# A minibinder against bacterial 3-ketoacyl-ACP reductase

Target sequence: MEGRAAYATADVSSLEQVERAVDKITSELGTADILINNAGIGKFGSFMDIDPKDWKTVIDVNLMGVYYVTRTVLPQLLEKNKGDIINISSTSGLRGTAGSSAYSASKCGLLSLTELLAQEVRKHNIRVSALTPSMFATEFVSKENVQDHDSEKFMQREKLADYMLAQLKLHPSVFIPSSSLWATNPF

Starting binder: SELEELMEELEEVEEEEEPILEKEEGKELRPIQPMRLVRVNGINYLVVGDVRSVGFALLKAPVREAIAQ

Predicted complex (target, then binder):
């Protein structure tokens, strides 16, 4: 289906690059109705073993990046007096997990950002929600590693997308502020 | 249905734009994230980050070759 998509990239830790990328894709296709914030990187290891530069980069992408994207896109939703923002966090954001210090901190911060923003914009008929999938329901993927997925993990990601669509289809007068999705059998 | 249409449009846009980024001299491309705006049934979805990790990857293997140009 031609002319129904636009693409850009940005260093999400740079507000200027985010603004430029959003400007580009919305000039091509129109303004956003729904924002799904799924930018994220992971760096794992013992608290003392993680390079502080990598630790900061995780925060810069997973938390600051969402802030920059959201502040850039939110005016488009406010003008329409409707819309949705779904922030993809993690069960690691609900509780700290040994070995995931930067990741857990960033995803926990994202939960707080989601809650406060929902309070500020619900009067404008904008729904802001968080998803906290278990790490078994999502994974970080490179294009070269697509073939490493087994069918069971692949179906779990499909079920996450199915849920997001169902949540978005709720009547606009209601919303689910937070949802946690887990694989029934991760074994 | 709506998700399958979204996946097809995201795959098509991704292939058209990726060569530009592969030519960048980027020693530190870790903060670089894709941003995809896709219209499905009159609704503009802006997805920031890897669409595969949120379940949009389910169609990439069987459909990727048919969409690729």
């Amino acid at each position: 289906m031609e002319g129904r998509a636009a693409y850009a990239t940005a260093d999400v830790s740079s507000l200027e690059q985010v603004e430029r990328a959003v400007d580009k894709i919305t000039s091509e296709l129109g303004t956003a109705d729904i924002l799904i914030n799924n930018a994220g990187i992971g760096k794992f290891g013992s608290f003392m073993d993680i390079d502080p530069k990598d630790w900061k980069t995780v925060i810069d992408v997973n938390l600051m990046g969402v802030y920059y994207v959201t502040r850039t896109v939110l005016p488009q939703l406010l003008e329409k007096n409707k819309g949705d923002i779904i922030n993809i966090s993690s069960t690691s954001g609900l509780r700290g997990t040994a070995g995931s210090s930067a990741y857990s901190a960033s995803k926990c911060g994202l939960l707080s950002l989601t809650e406060l923003l929902a309070q500020e914009v619900r009067k404008h008929n904008i729904r802001v929600s968080a998803l906290t999938p278990s790490m078994f329901a999502t994974e970080f993927v490179s294009k070269e590693n697509v073939q490493d997925h087994d069918s069971e993990k692949f179906m779990q990601r499909e079920k996450l997308a199915d849920y997001m669509l169902a949540q978005l289809k709720l009547h606009p007068s209601v919303f689910i502020p937070s949802s946690s999705l887990w694989a029934t059998n991760p074994f | 249905s709506e998700l399958e249409e979204l996946m097809e449009e995201l795959e098509e846009v991704e292939e058209e734009e990726e060569p530009i980024l592969e030519k960048e001299e980027g020693k530190e491309l870790r903060p670089i994230q894709p941003m995809r705006l896709v219209r499905v049934n009159g609704i503009n979805y802006l997805v920031v980050g890897d669409v595969r990790s949120v379940g949009f990857a389910l169609l990439k293997a069987p459909v990727r070759e048919a969409i690729a140009q």

The target was 3-ketoacyl-ACP reductase, an enzyme of fatty acid synthesis. The 69-residue binder laid two strands into the site, the first pairing with the target backbone from R4 to V12 and the second from D33 to A39. Its first helix passed target Y7, and its second began near target R157 and M164.

All structures and binding changes described here were computed, and none was observed in an experiment. Each round began from the running best, and replacements were carried forward only where stated.

## P to A at position 31, Y to D at position 45, L to M at position 59

Binder P31 touched target D11, V12 and V61, binder Y45 lay against target I34, and L59 had no steady partner. The predicted outcome was a large loss of affinity. The variant could not be placed reliably, so its contacts were unknown. A charge beside hydrophobic I34 was one possible cause.

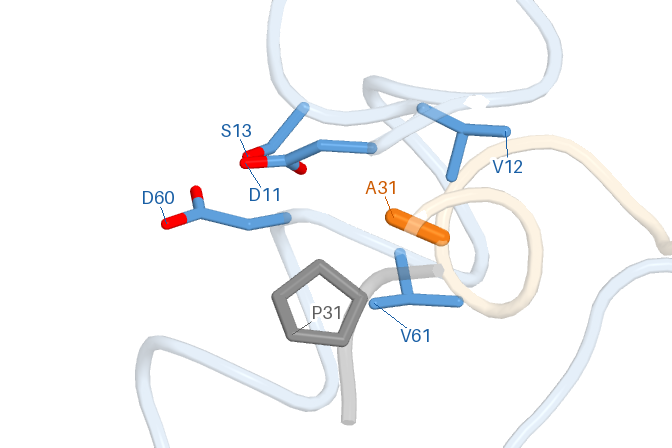
P to A at position 31, overlaid on the earlier pose, with the old side chain gray, the new orange, and target residues including D11, V12 and V61 blue. Here and below, any dashes link polar atoms that lie close in one sampled model; only those that persist from model to model count as bonds in the text.

## R to M at position 36, G to E at position 55

Binder R36 rested on target Y7, while G55 made no lasting contact. The computed verdict was an equivalent binder. E55 stayed free and M36 still met Y7, suggesting that this contact needed no charge.

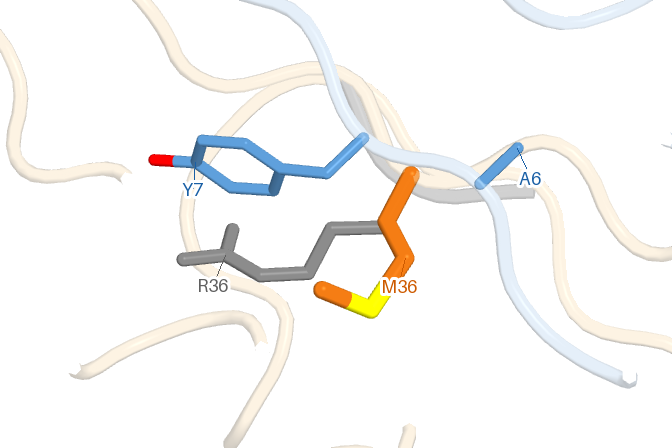
R to M at position 36, beside target A6 and Y7.

## V to E at position 48, G to Y at position 55

Binder V48 paired with the backbone of target I36, N38 and A39 and touched V69; binder G55 was free. With both replacements, predicted affinity was about unchanged. The pose shifted and Y55 found no partner, but E48 kept the backbone bonds, perhaps explaining the tolerance.

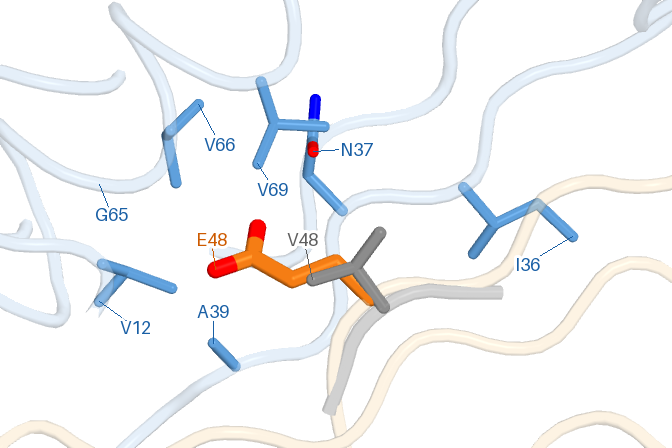
V to E at position 48, near target I36, A39 and V69.

## G to A at position 55, A to D at position 57, R to L at position 64

None of the old residues held the target steadily. The prediction was essentially no change in affinity. Binder A55 reached target I36 and N38, D57 formed a salt bridge with target R157, and L64 stayed free. The loss of binder D50's hydrogen bond to N38 may have offset these additions.

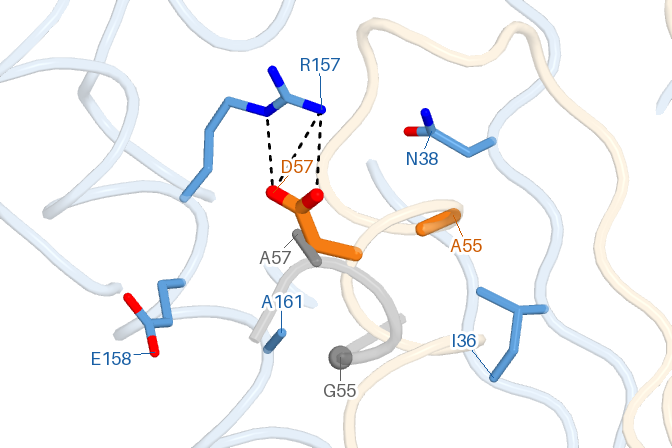
A to D at position 57 and G to A at position 55, near target I36, N38 and R157, with the old binder overlaid on the new pose.

## P to K at position 31, V to P at position 54

Binder P31 contacted target D11, V12 and V61, and V54 touched target N38 and M164. The modelled verdict was a greatly improved binder, which became the running best. In a shifted pose, K31 added target T57, P54 moved onto target L160, and binder E14 formed a salt bridge with target R157. Proline often suits the start of a helix and may have settled the second one, although neither replacement was tested alone.

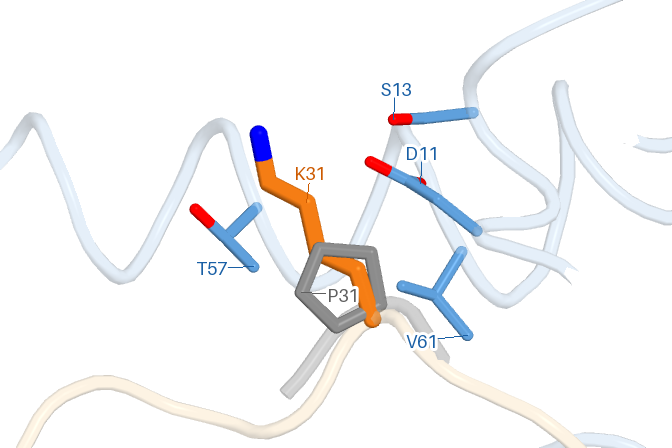
P to K at position 31, near target D11, T57 and V61.

## L to Y at position 3, A to K at position 57

Binder L3 grazed target E2 and G3, and A57 lay against target R157. Once both were replaced, affinity was expected to be far lower. Y3 had no steady partner. K57 paired with target E158, but binder E14 lost its bridge to R157, possibly disturbed by the added positive charge.

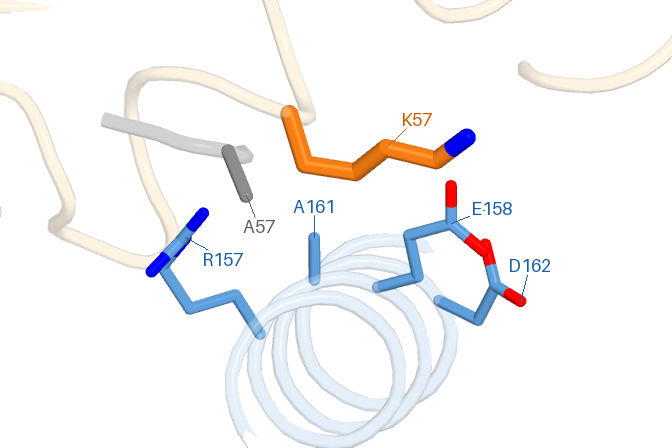
A to K at position 57, near target R157 and E158.

## N to Q at position 41

Binder N41, between the strands, only brushed target M1. The predicted outcome was no appreciable change in affinity. Q41 made no lasting contact, so little apparently depended on this side chain.

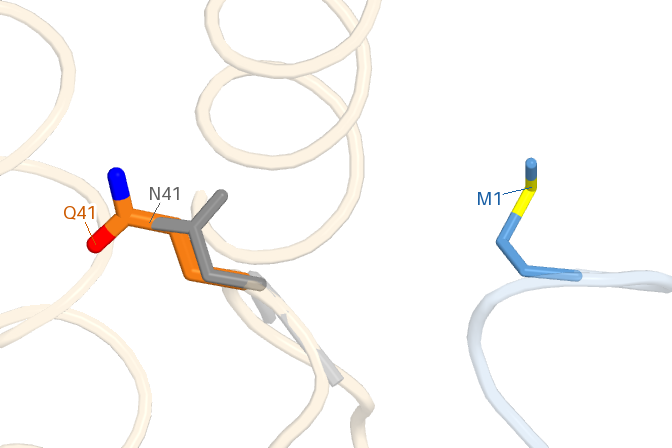
N to Q at position 41, beside target M1.

## E to K at position 15, P to A at position 19, K to P at position 31

Binder E15 and P19 had no steady partners, while K31 contacted target D11, V12, T57 and V61. The computed verdict was an improved binder, and all three replacements entered the running best. The restored P31 kept D11 and V12, and binder Q33 picked up V61. K15 and A19 remained free. Removing a proline may have steadied the first helix, but the contacts did not establish a cause.

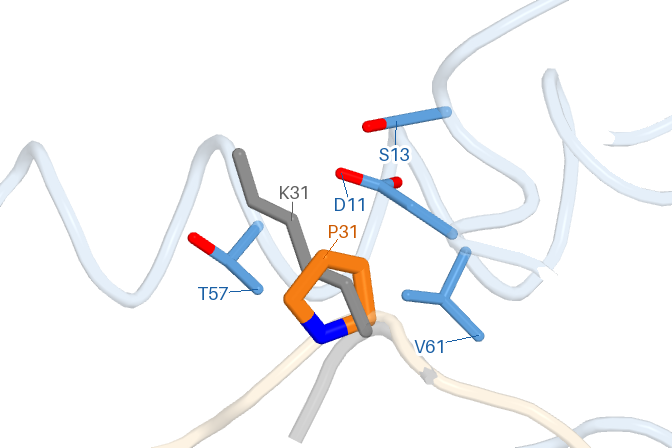
K to P at position 31, near target D11, T57 and V61.

## I to M at position 32

Binder I32 rested on target A10 and D11. With methionine there, predicted affinity was about the same. M32 also reached target T9, apparently too small an addition to matter.

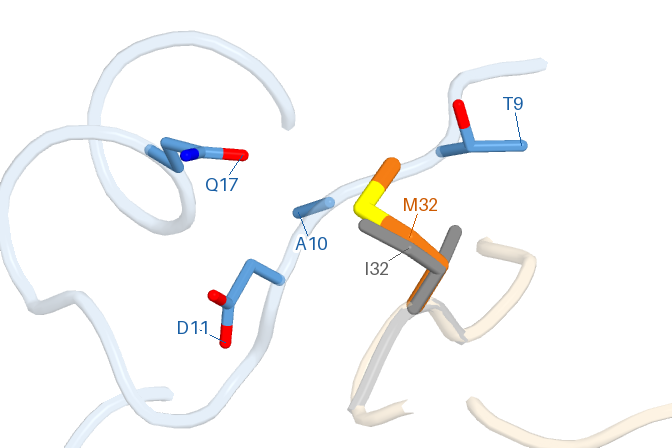
I to M at position 32, beside target T9, A10 and D11.

## E to D at position 5

Binder E5, in the first helix, had no steady partner. No real change in affinity was predicted. D5 was likewise free and preserved the charge.

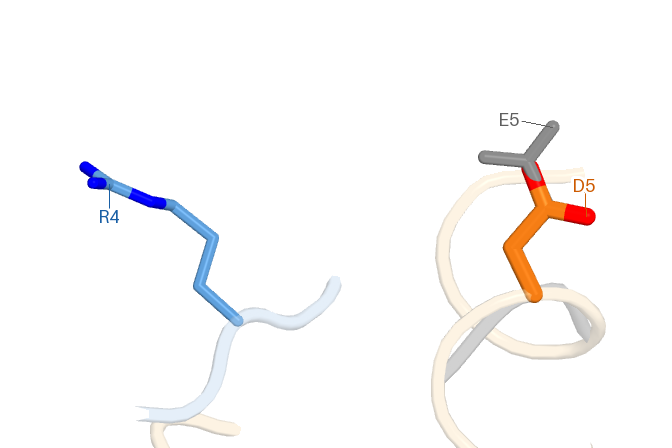
E to D at position 5, near target R4.

## R to K at position 39, G to E at position 55

Binder R39 hydrogen-bonded to the backbone of target R4 and L29, and the G55 backbone bonded to target N38. The modelled verdict was an impaired binder. K39 kept both bonds, while E55 pressed against target I36, N38, A39 and I88, and binder V48 lost its backbone bond to A39. Glutamate had been tolerated at 55 earlier, so any crowding probably depended on the newer pose.

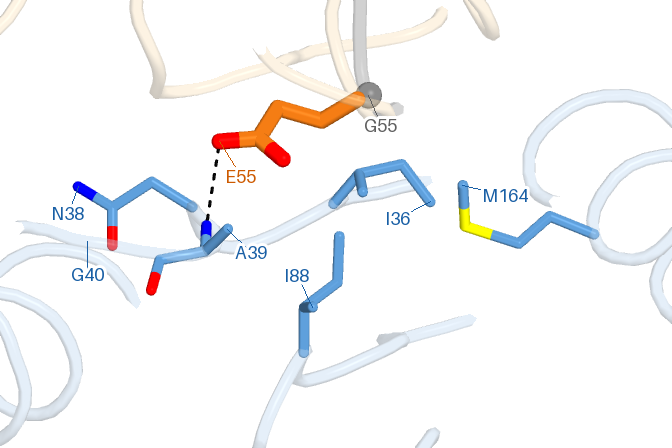
G to E at position 55, among target I36, N38, A39 and I88.

## Q to M at position 33, M to E at position 35, L to R at position 37

Along the binder's first strand, Q33 touched target V12, A39 and V61, M35 touched target V18 and A21, and L37 touched target I25 and L29. After these replacements, expected affinity was far lower. Backbone pairing survived and R37 kept its neighbours, but M33 lost V61 and E35 lost both side-chain partners. Two charges on a hydrophobic face were the likely burden.

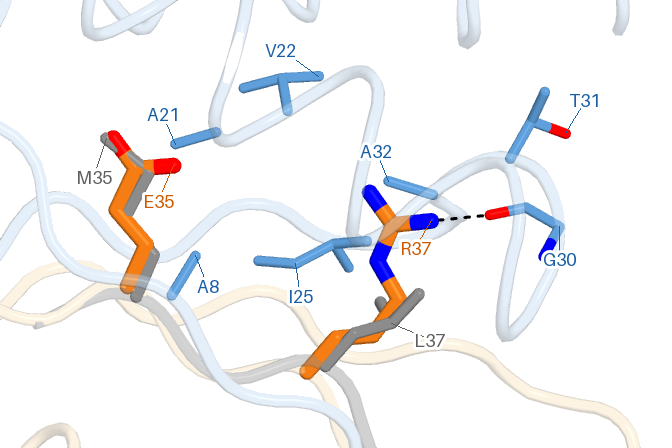
L to R at position 37 and M to E at position 35, near target A21, I25 and A32.

## E to A at position 14, R to Q at position 36

Binder E14 formed the salt bridge with target R157, and R36 leaned on target Y7. The predicted outcome was a loss of affinity. Q36 still met Y7, whereas A14 had no partner, making the missing bridge the likelier cause.

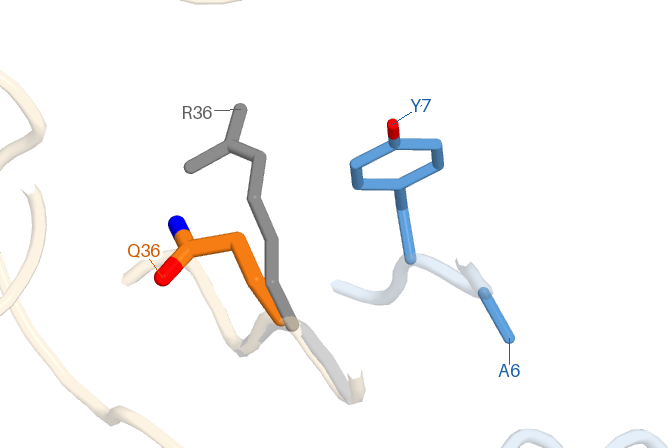
R to Q at position 36, beside target A6 and Y7.

## V to L at position 48

Binder V48 paired with the target backbone and touched target V69. The computed verdict was an equivalent binder. L48 added packing against target A39 and V66, but binder L46 left target V73, plausibly an even trade.

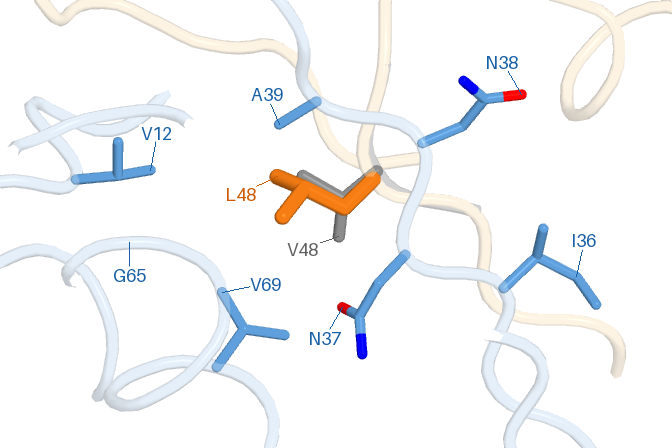
V to L at position 48, near target I36, A39 and V69.

## L to F at position 37, R to I at position 39, K to D at position 60

Binder L37 touched target I25 and L29, R39 bonded to target R4 and L29, and K60 grazed target E158. With all three replaced, predicted affinity was far lower. F37 added target T31 and A32, D60 was free, and I39 could not hydrogen-bond to the L29 backbone. Binder N44 also lost its bond there, and binder E14 its salt bridge, so several losses may have combined.

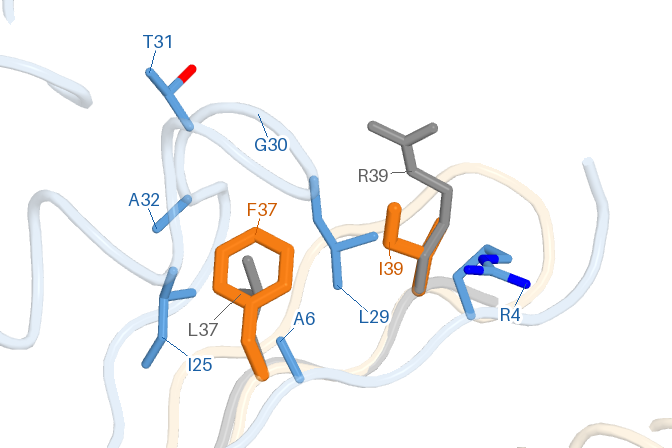
L to F at position 37 and R to I at position 39, near target R4, I25 and L29.

## R to L at position 36, V to T at position 48

Binder R36 lay on target Y7, and V48 on target V69. A large loss of affinity was predicted. Both new residues kept those partners, and T48 added hydrogen bonds to target N38 and A39, while binder L46 and S53 lost some packing. The contacts did not explain so large a loss, particularly as position 48 had once tolerated glutamate.

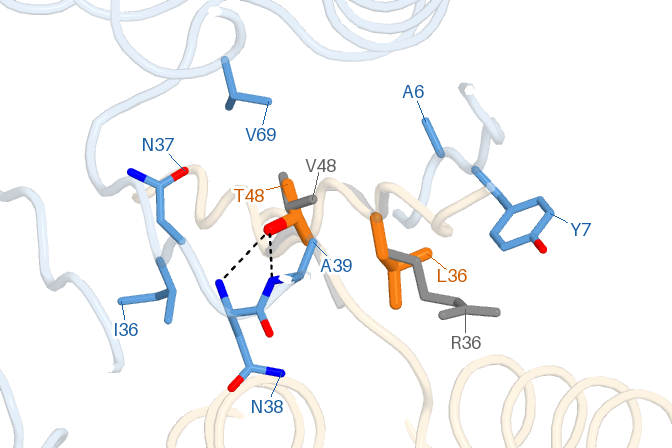
V to T at position 48 and R to L at position 36, with target Y7, N38, A39 and V69.

## P to I at position 62

Binder P62, within the second helix, rested on target L165. The modelled verdict was an improved binder, which became the running best. I62 only brushed L165, and binder I43 gained target D33. The benefit may have come from a more regular helix, since proline lacks the amide hydrogen used in helical bonding.

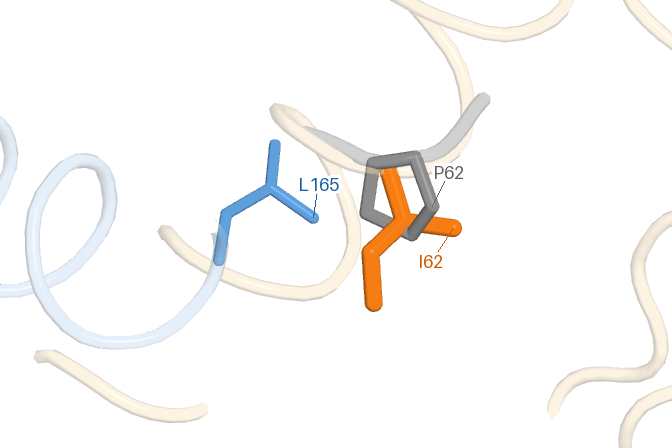
P to I at position 62, beside target L165.

## G to L at position 49, S to D at position 53, F to I at position 56

Binder G49 grazed target N38 and A39, S53 touched N38, and F56 brushed target R157. Once these were replaced, expected affinity was far lower. L49 scarcely met N38 and I56 was free. D53 hydrogen-bonded to N38, but binder G55 lost its own bond there. Distortion of the loop before the second helix was a possible explanation.

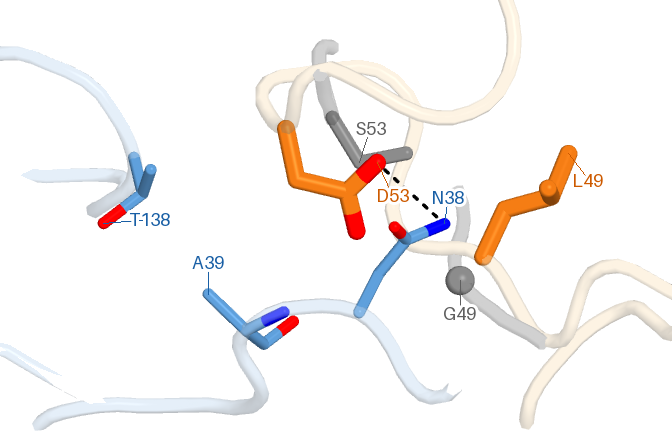
S to D at position 53 and G to L at position 49, near target N38, A39 and T138.

## The resulting design and what the target favored

The overall best sequence was: SELEELMEELEEVEKEEEAILEKEEGKELRPIQPMRLVRVNGINYLVVGDVRSPGFALLKAIVREAIAQ

It carried E to K at position 15, P to A at position 19, V to P at position 54 and P to I at position 62. Its interface was modelled with confidence, and its predicted binding was far better than that of the starting binder.

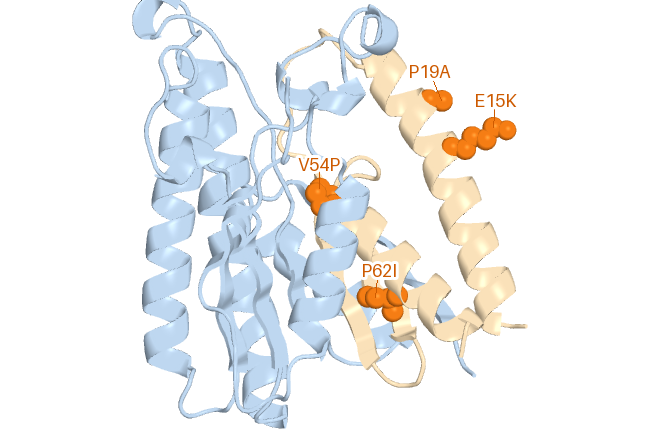
The final complex, with the target pale blue, the binder pale orange and the changed side chains as orange spheres.

The predictions favored two strands paired with the target backbone, with hydrophobic side chains at binder positions 35, 37 and 46, valine or leucine at 48, and a hydrogen-bond donor at 39. Around them, they favored an acid at 14 for target R157, small residues at 49, 55 and 57, and proline at the start of the second helix rather than at 19 or 62.

They disfavored variants with charges at 35, 37 or 45, lysine at 57, phenylalanine at 37 alongside isoleucine at 39, or threonine at 48 alongside leucine at 36. Most of these preferences were inferred from combined replacements, and only at position 62 was a predicted gain traced to a single change.